Engineer: The target is a SnoaL-like protein from Ilumatobacter fluminis, possibly one domain of it.

Target sequence: MGDDTTTIDAAELDARCARFFQYSAAHAWDALANLCSPDTVFAQNGHDTDLAGLLAMVDGLTSSGIEYSYSNVRRVVAPEARTVVEQHHVILRRGDGVEATPDACIVMQFDEDGAITRVEEYLDTAALAPLFA

Starting 85-residue minibinder: GLDLELMKESPKKGGGHVFLQLLMLYQFGDEEQREAMKKELRENKKALTEEKAKKVYENAIKYTKAANSPYAEDIIKLLDEVFGS

Co-folded model of the target and the binder:
């Protein structure tokens, strides 16, 4: 079997996951893309898309006057599987003060060089309804 | 509701706004709510210049395709029905 010299330090995987969401909240999309492989899959509730699809969703939020950030962050790192699981609340706030805080669980996968290859989000979309009523 | 003033001021941003409203409506709404949104969008189209209406439509289509959601086909069909393209 191959050697395990490709095992990336758990602290580095943790840090890369944290940077991904920091860049997302800051709309630092070039920096976010540099964390990702060219073929990264972004999934939400079982539906796969790519970086362009993620950006389209963010542009929709921005165009609708909705800002977002993350809170209550917890992570579990499985370095031998090159996987990070992050749980957080997404805080979404519309300019008129309407707010939604859906729970999310994200499974993030990395290649042997530490580039993100998959960001799989499970989000309580029913919690978003007040923003679009 | 739809933001008509946004569509007038920035048809590109208006297209993104329309895309998101339709996406959320297919996720959370029923047929009656979708028909009401279609009617509102038709009325908003009438309040836009032909050029701005075309830009709103084109950008809403662009965002819908880029997002590749499970509702993309339904959203495109609704947009085509309203804008006549």
């Amino acid at each position: 079997m191959g050697d395990d010299t490709t095992t990336i330090d758990a602290a580095e995987l943790d840090a890369r996951c944290a940077r991904f969401f920091q860049y997302s909240a800051a709309h630092a999309w070039d920096a976010l893309a540099n964390l990702c492989s060219p073929d990264t899959v972004f999934a939400q509730n079982g539906h796969d898309t790519d970086l362009a699809g993620l950006l389209a969703m963010v542009d929709g939020l921005t165009s609708s006057g909705i800002e977002y950030s993350y809170s209550n962050v917890r992570r579990v790192v499985a370095p031998e599987a090159r996987t990070v699981v992050e749980q957080h609340h997404v805080i979404l706030r519309r300019g008129d003060g309407v707010e939604a805080t859906p729970d999310a669980c994200i499974v993030m996968q990395f290649d042997e060089d530490g580039a993100i290859t998959r960001v799989e989000e499970y989000l309580d979309t029913a919690a978003l309804a007040p923003l679009f009523a | 509701g739809l933001d008509l003033e946004l569509m007038k001021e920035s048809p590109k941003k208006g297209g993104g706004h329309v895309f998101l409203q339709l996406l959320m409506l297919y996720q959370f709404g029923d047929e009656e709510q979708r028909e009401a949104m279609k009617k509102e969008l038709r009325e908003n189209k009438k309040a836009l210049t032909e050029e701005k209406a075309k830009k709103v439509y084109e950008n809403a289509i662009k965002y819908t395709k880029a997002a590749n959601s499970p509702y993309a086909e339904d959203i495109i069909k609704l947009l085509d029905e309203v804008f006549g393209s």

Where is the site?

Analyst: It spans the target's helical stretches from Ala52 to Ser64 and Thr125 to Phe132, plus strand residues His47 and Thr49. The binder meets it mainly with helices 2 and 4. Every structure and binding effect here is computed rather than measured.

Engineer: What does Y63F do? The binder's Tyr63, in helix 4, rests against the target's Ala56 and Asp59.

Analyst: The predicted effect is negative, and no reliable pose emerges. Only a hydroxyl is removed, so a polar tip may matter beside Asp59.

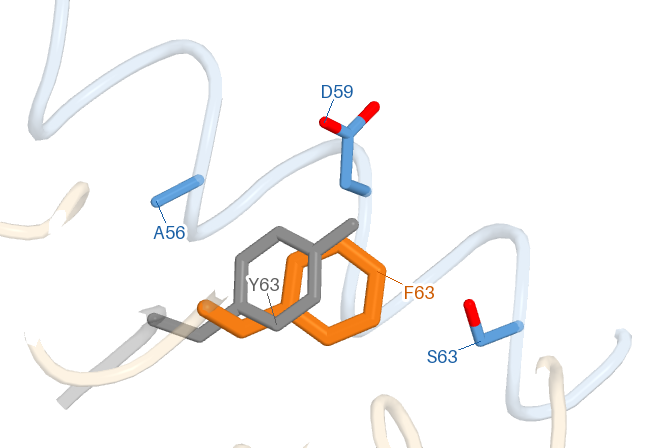
Y63F near the target's Ala56, Asp59 and Ser63, with the old side chain gray, the new one orange and target residues blue. In every panel, a dashed line is a polar contact in that particular model; some don't hold up in repeat predictions, and the text doesn't count them.

Engineer: And K13R with N68T? Lys13 in helix 2 grazes the target's Ser63, and loop residue Asn68 grazes its Asp48 and Thr49.

Analyst: Together they are predicted to be very harmful, leaving the pose uncertain. Such light contacts don't explain that, and neither mutation can be singled out.

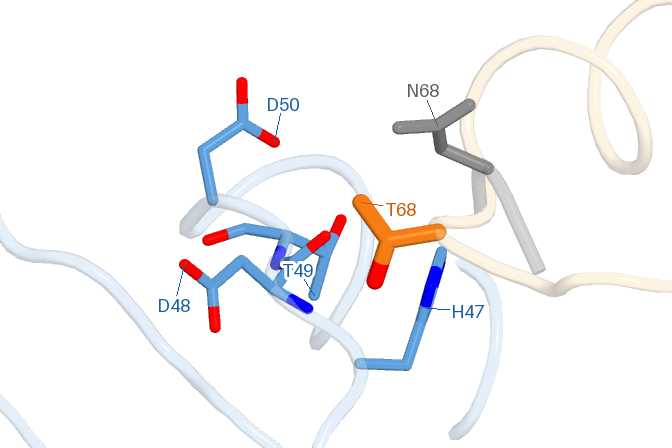
N68T, overlaid on the earlier pose, with the target's His47 through Asp50.

Engineer: What if Y63K replaces the tyrosine lying against the target's Ala56 and Asp59?

Analyst: That is computed to be favorable and becomes the incumbent. Lys63 keeps both contacts and adds a salt bridge to Asp59, the likely source of the gain. The binder's Phe19 now reaches Ala56, Lys13 gains a backbone hydrogen bond to Ser63, and Ala66 trades one with Gly53 for one with Thr49.

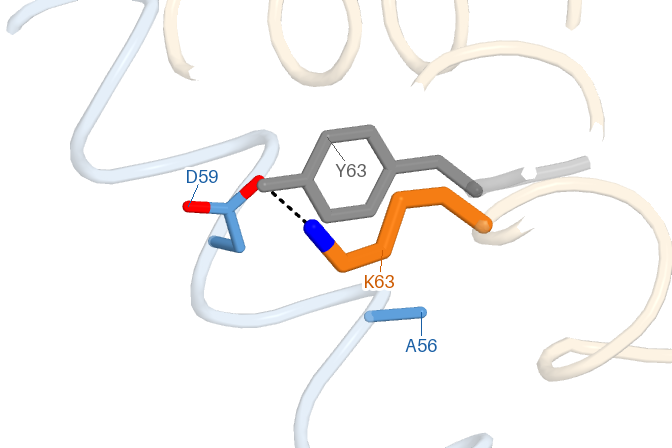
Y63K with the target's Ala56 and Asp59.

Engineer: How about K63M with N68S? In the incumbent, Lys63 pairs with the target's Asp59, and Asn68 has a backbone hydrogen bond to its His47.

Analyst: The design is computed to be unfavorable. Met63 still touches Ala56 and Asp59 but cannot form the salt bridge, while Ser68 only brushes Asp48 and Thr49. The backbone bonds from Lys13 and Ala66 also disappear. Either mutation could be responsible.

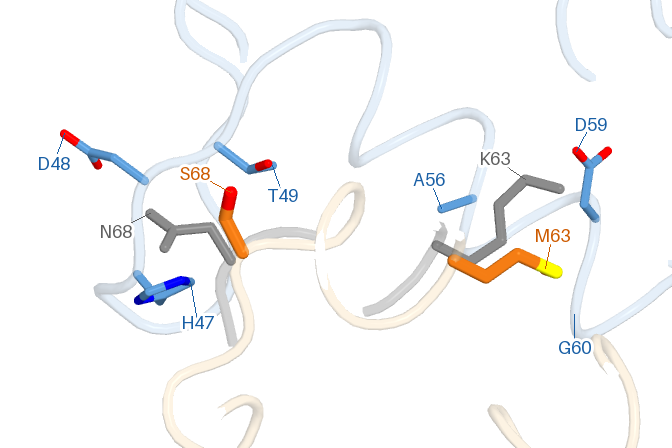
K63M and N68S with the target's His47, Asp48, Thr49, Ala56 and Asp59.

Engineer: What about A67V with P70Y? Ala67 in helix 4 makes a backbone hydrogen bond to the target's Thr49, and Pro70, in the following loop, leans on its His47.

Analyst: The predicted effect is strongly negative, with no dependable pose. Branched valine may strain the helix, or losing proline may loosen the loop, but the two can't be separated.

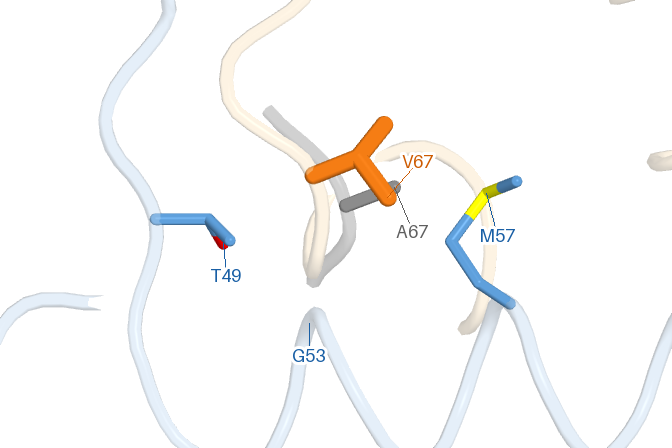
A67V, overlaid on the earlier pose, with the target's Thr49, Gly53 and Met57.

Engineer: And S69D? The loop's Ser69 has a backbone hydrogen bond to the target's His47.

Analyst: It is predicted to be harmful. Asp69 holds no steady contact, and neighboring Asn68 loses its His47 bond too. A negative charge may sit poorly near the target's Asp48.

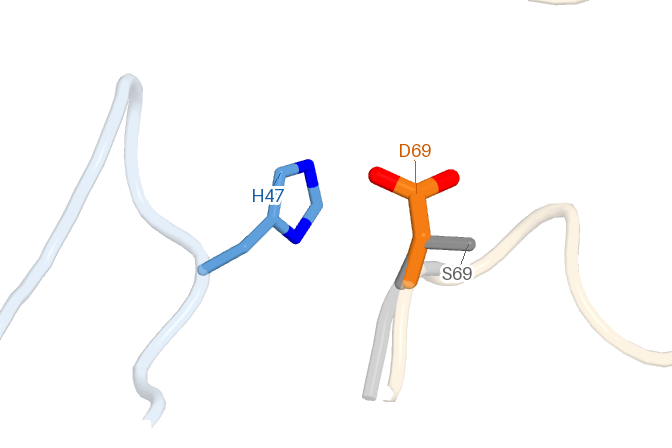
S69D with the target's His47.

Engineer: What does N68L do, given Asn68's backbone bond to the target's His47?

Analyst: It is computed to be very unfavorable, and the binder finds no convincing placement. Asparagine adopts turn geometries that most residues resist, which may support this loop. Both earlier designs that replace it also fall behind, though each has a second mutation.

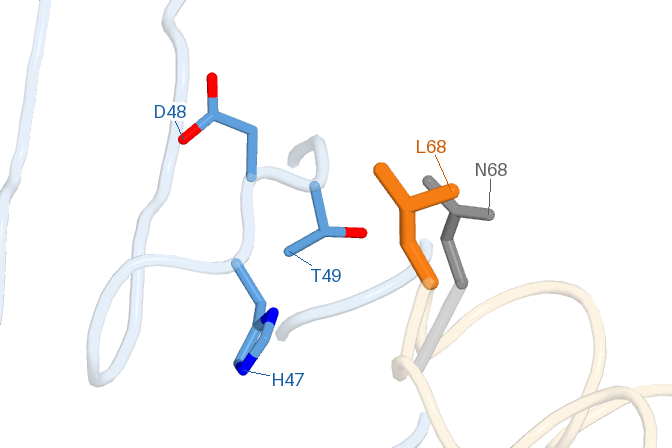
N68L with the target's His47, Asp48 and Thr49.

Engineer: Then A66I? Ala66 in helix 4 touches the target's Ala52 and has a backbone bond to its Thr49.

Analyst: Here the predicted effect is negative. Ile66 contacts Ala52 and Ala56, but the Thr49 bond is gone. Its bulk probably holds the backbone away from the strand.

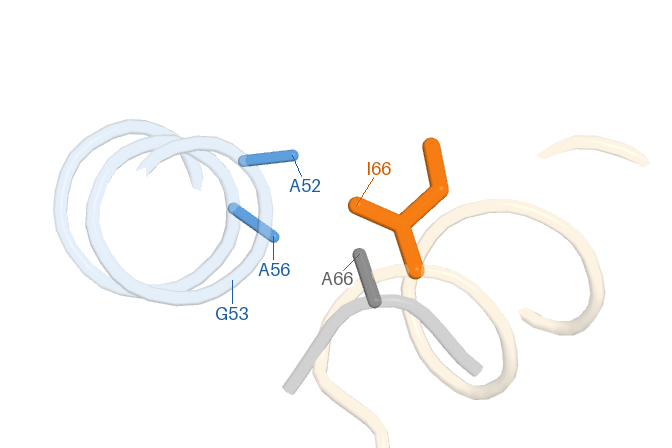
A66I with the target's Ala52, Gly53 and Ala56.

Engineer: How does F19S fare? Phe19 in helix 2 covers the target's Ala56 and Met57.

Analyst: It is predicted to be very harmful, with no trustworthy pose. Small, polar serine presumably leaves that nonpolar patch uncovered and may weaken the binder's own core.

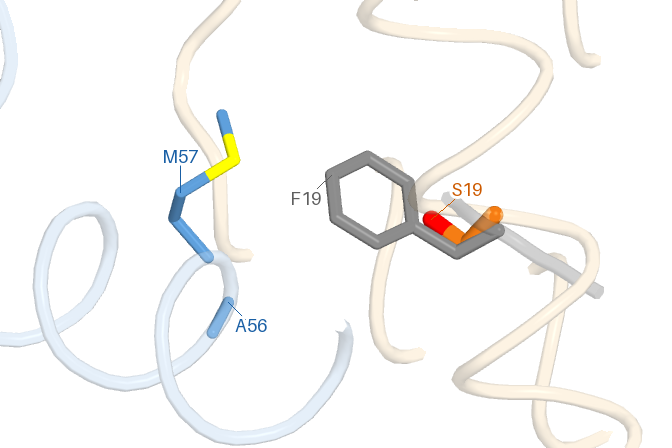
F19S with the target's Ala56 and Met57.

Engineer: What about Q21M with A67E? Gln21 in helix 2 hydrogen-bonds to the target's Ser64, and Ala67 has its backbone bond to Thr49.

Analyst: The pair is computed to be unfavorable. Met21 trades its hydrogen bond for contact with Phe132. Glu67 keeps the Thr49 bond and reaches Met57, while the binder's Phe19 loses Ala56 and Met57. The lost bond or a charge against nonpolar surface could each contribute.

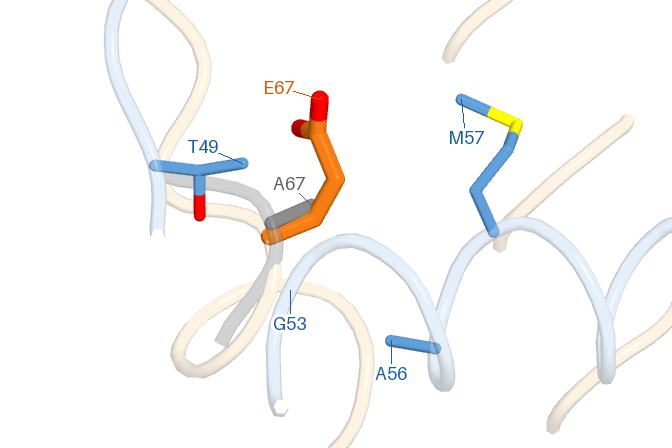
A67E with the target's Thr49, Gly53, Ala56 and Met57.

Engineer: And L20K? Leu20 in helix 2 nestles against the target's Gly60, Leu61 and Phe132.

Analyst: The predicted effect is strongly negative, and the pose becomes unreliable. Lysine would likely bury a charge in a hydrophobic patch.

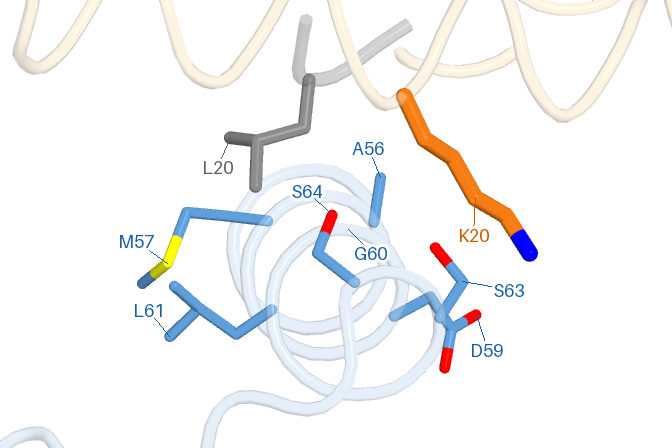
L20K with the target's Met57, Gly60, Leu61 and Ser64.

Engineer: What does Q27I do? Gln27, also in helix 2, hydrogen-bonds to the target's Thr125.

Analyst: It is computed to be very unfavorable, with no clear binding mode. Isoleucine's side chain cannot make that bond, which may be part of the cause.

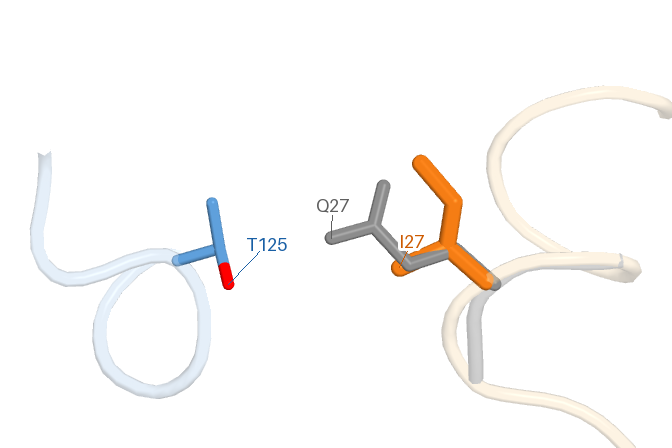
Q27I, overlaid on the earlier pose, with the target's Thr125.

Engineer: How about L20H, at the leucine touching the target's Gly60, Leu61 and Phe132?

Analyst: That is predicted to be very harmful, again without a credible pose. A flat, polar ring probably matches this patch poorly, even when uncharged.

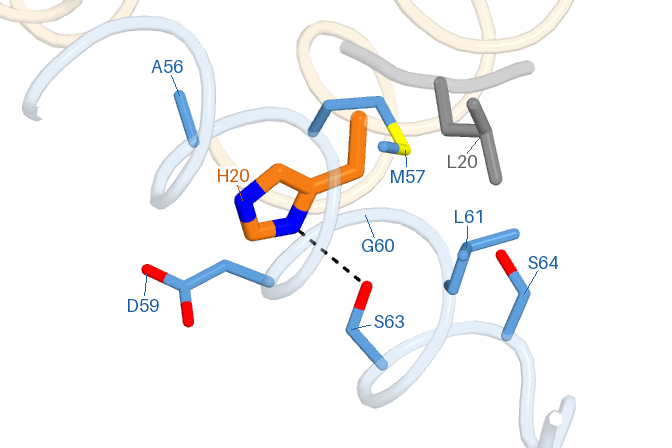
L20H with the target's Met57, Gly60, Leu61 and Ser64.

Engineer: And L20V with S69R? That changes the same packed leucine and the serine bonded to the target's His47.

Analyst: Their predicted effect is strongly negative, and no firm pose results. Valine may be too short to fill the space, but Arg69 could instead disturb the loop.

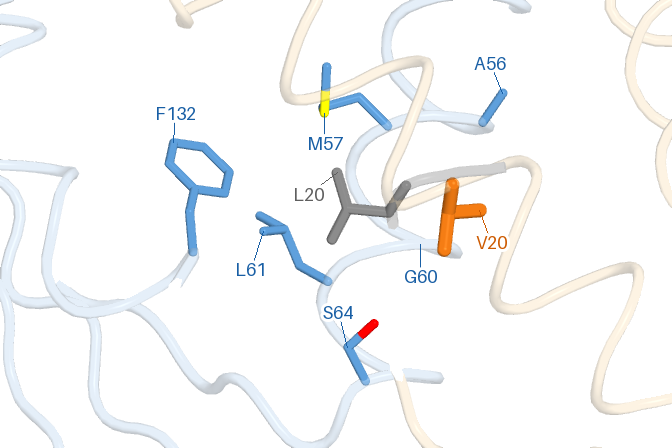
L20V with the target's Met57, Gly60, Leu61 and Phe132.

Engineer: What about A67Y? Ala67 has only its backbone bond to the target's Thr49.

Analyst: It is computed to be highly favorable, making this the incumbent. Tyr67 keeps that bond, lies against Gly53 and Met57, and hydrogen-bonds to Gln44. The binder's Leu20 now touches Met57, while Phe19 and Leu23 no longer do. The ring probably fills space left open by glycine, with its hydroxyl reaching a polar partner, a combination neither valine nor glutamate offers.

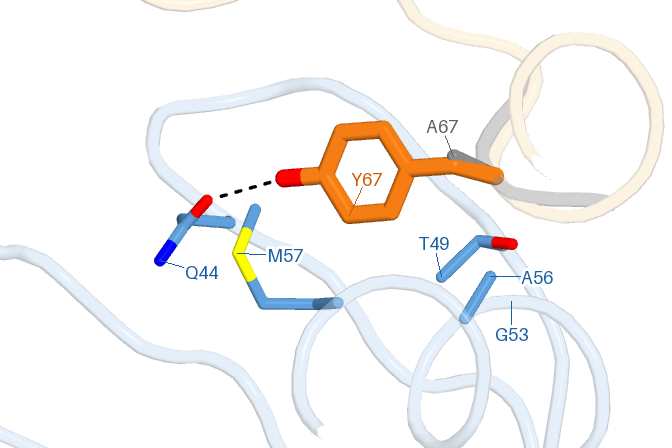
A67Y with the target's Gln44, Thr49, Gly53 and Met57.

Engineer: And M24F with R34K? Met24 in helix 2 touches the target's Phe132, while Arg34 in helix 3 has no steady target contact.

Analyst: The pair is predicted to be helpful and takes over as the incumbent. Phe24 contacts Leu131 and Phe132, the binder's Leu25 and Gln33 also reach Phe132, and Phe28 gains Ala129. Lys34 makes no lasting contact. Fuller hydrophobic packing is a plausible reason, though neither mutation appears alone.

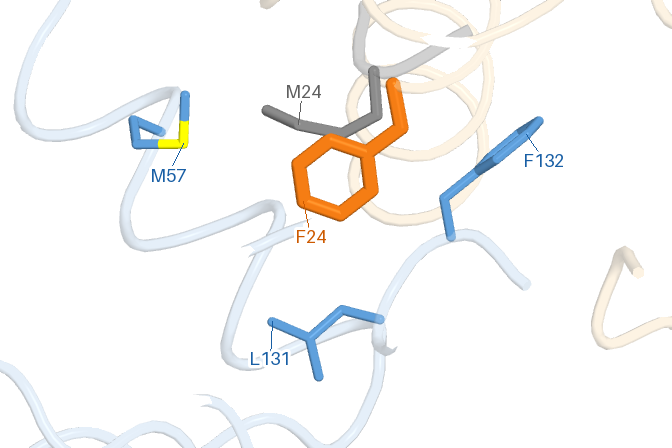
M24F with the target's Met57, Leu131 and Phe132.

Engineer: Which design is best overall?

Analyst: That one, carrying Y63K, A67Y, M24F and R34K. It is predicted to be far better than the start, with a confidently modelled interface.

Its sequence: GLDLELMKESPKKGGGHVFLQLLFLYQFGDEEQKEAMKKELRENKKALTEEKAKKVYENAIKKTKAYNSPYAEDIIKLLDEVFGS

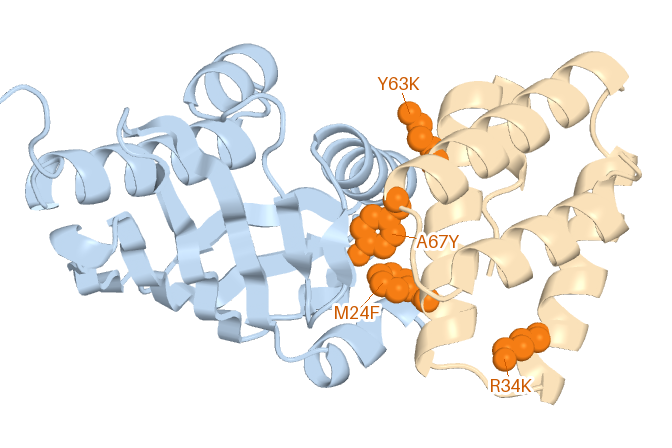
The final complex, with the target pale blue, the binder pale orange and side chains that differ from the start as orange spheres.

Engineer: What does this target want from a binder?

Analyst: The predictions favor a hydrophobic center with well-placed polar partners around it. On helix 2, that means Leu20 against the target's Met57, Gly60 and Leu61, and aromatic residues at 24 and 28 around its Phe132, with His17 and Gln21 bonding to its Ser64. Phe19 and Gln27 seem worth retaining, although neither is a clear contact in the final model.

On helix 4, they favor lysine at 63 facing the target's Asp59, small alanine at 66 beside its Thr49, and tyrosine at 67 reaching its Gln44. The following loop fares best with Asn68, Ser69 and Pro70 intact beside the target's His47. They disfavor polar or charged residues at 20, serine at 19, a purely nonpolar side chain at 63, branched bulk at 66, leucine at 68 and aspartate at 69.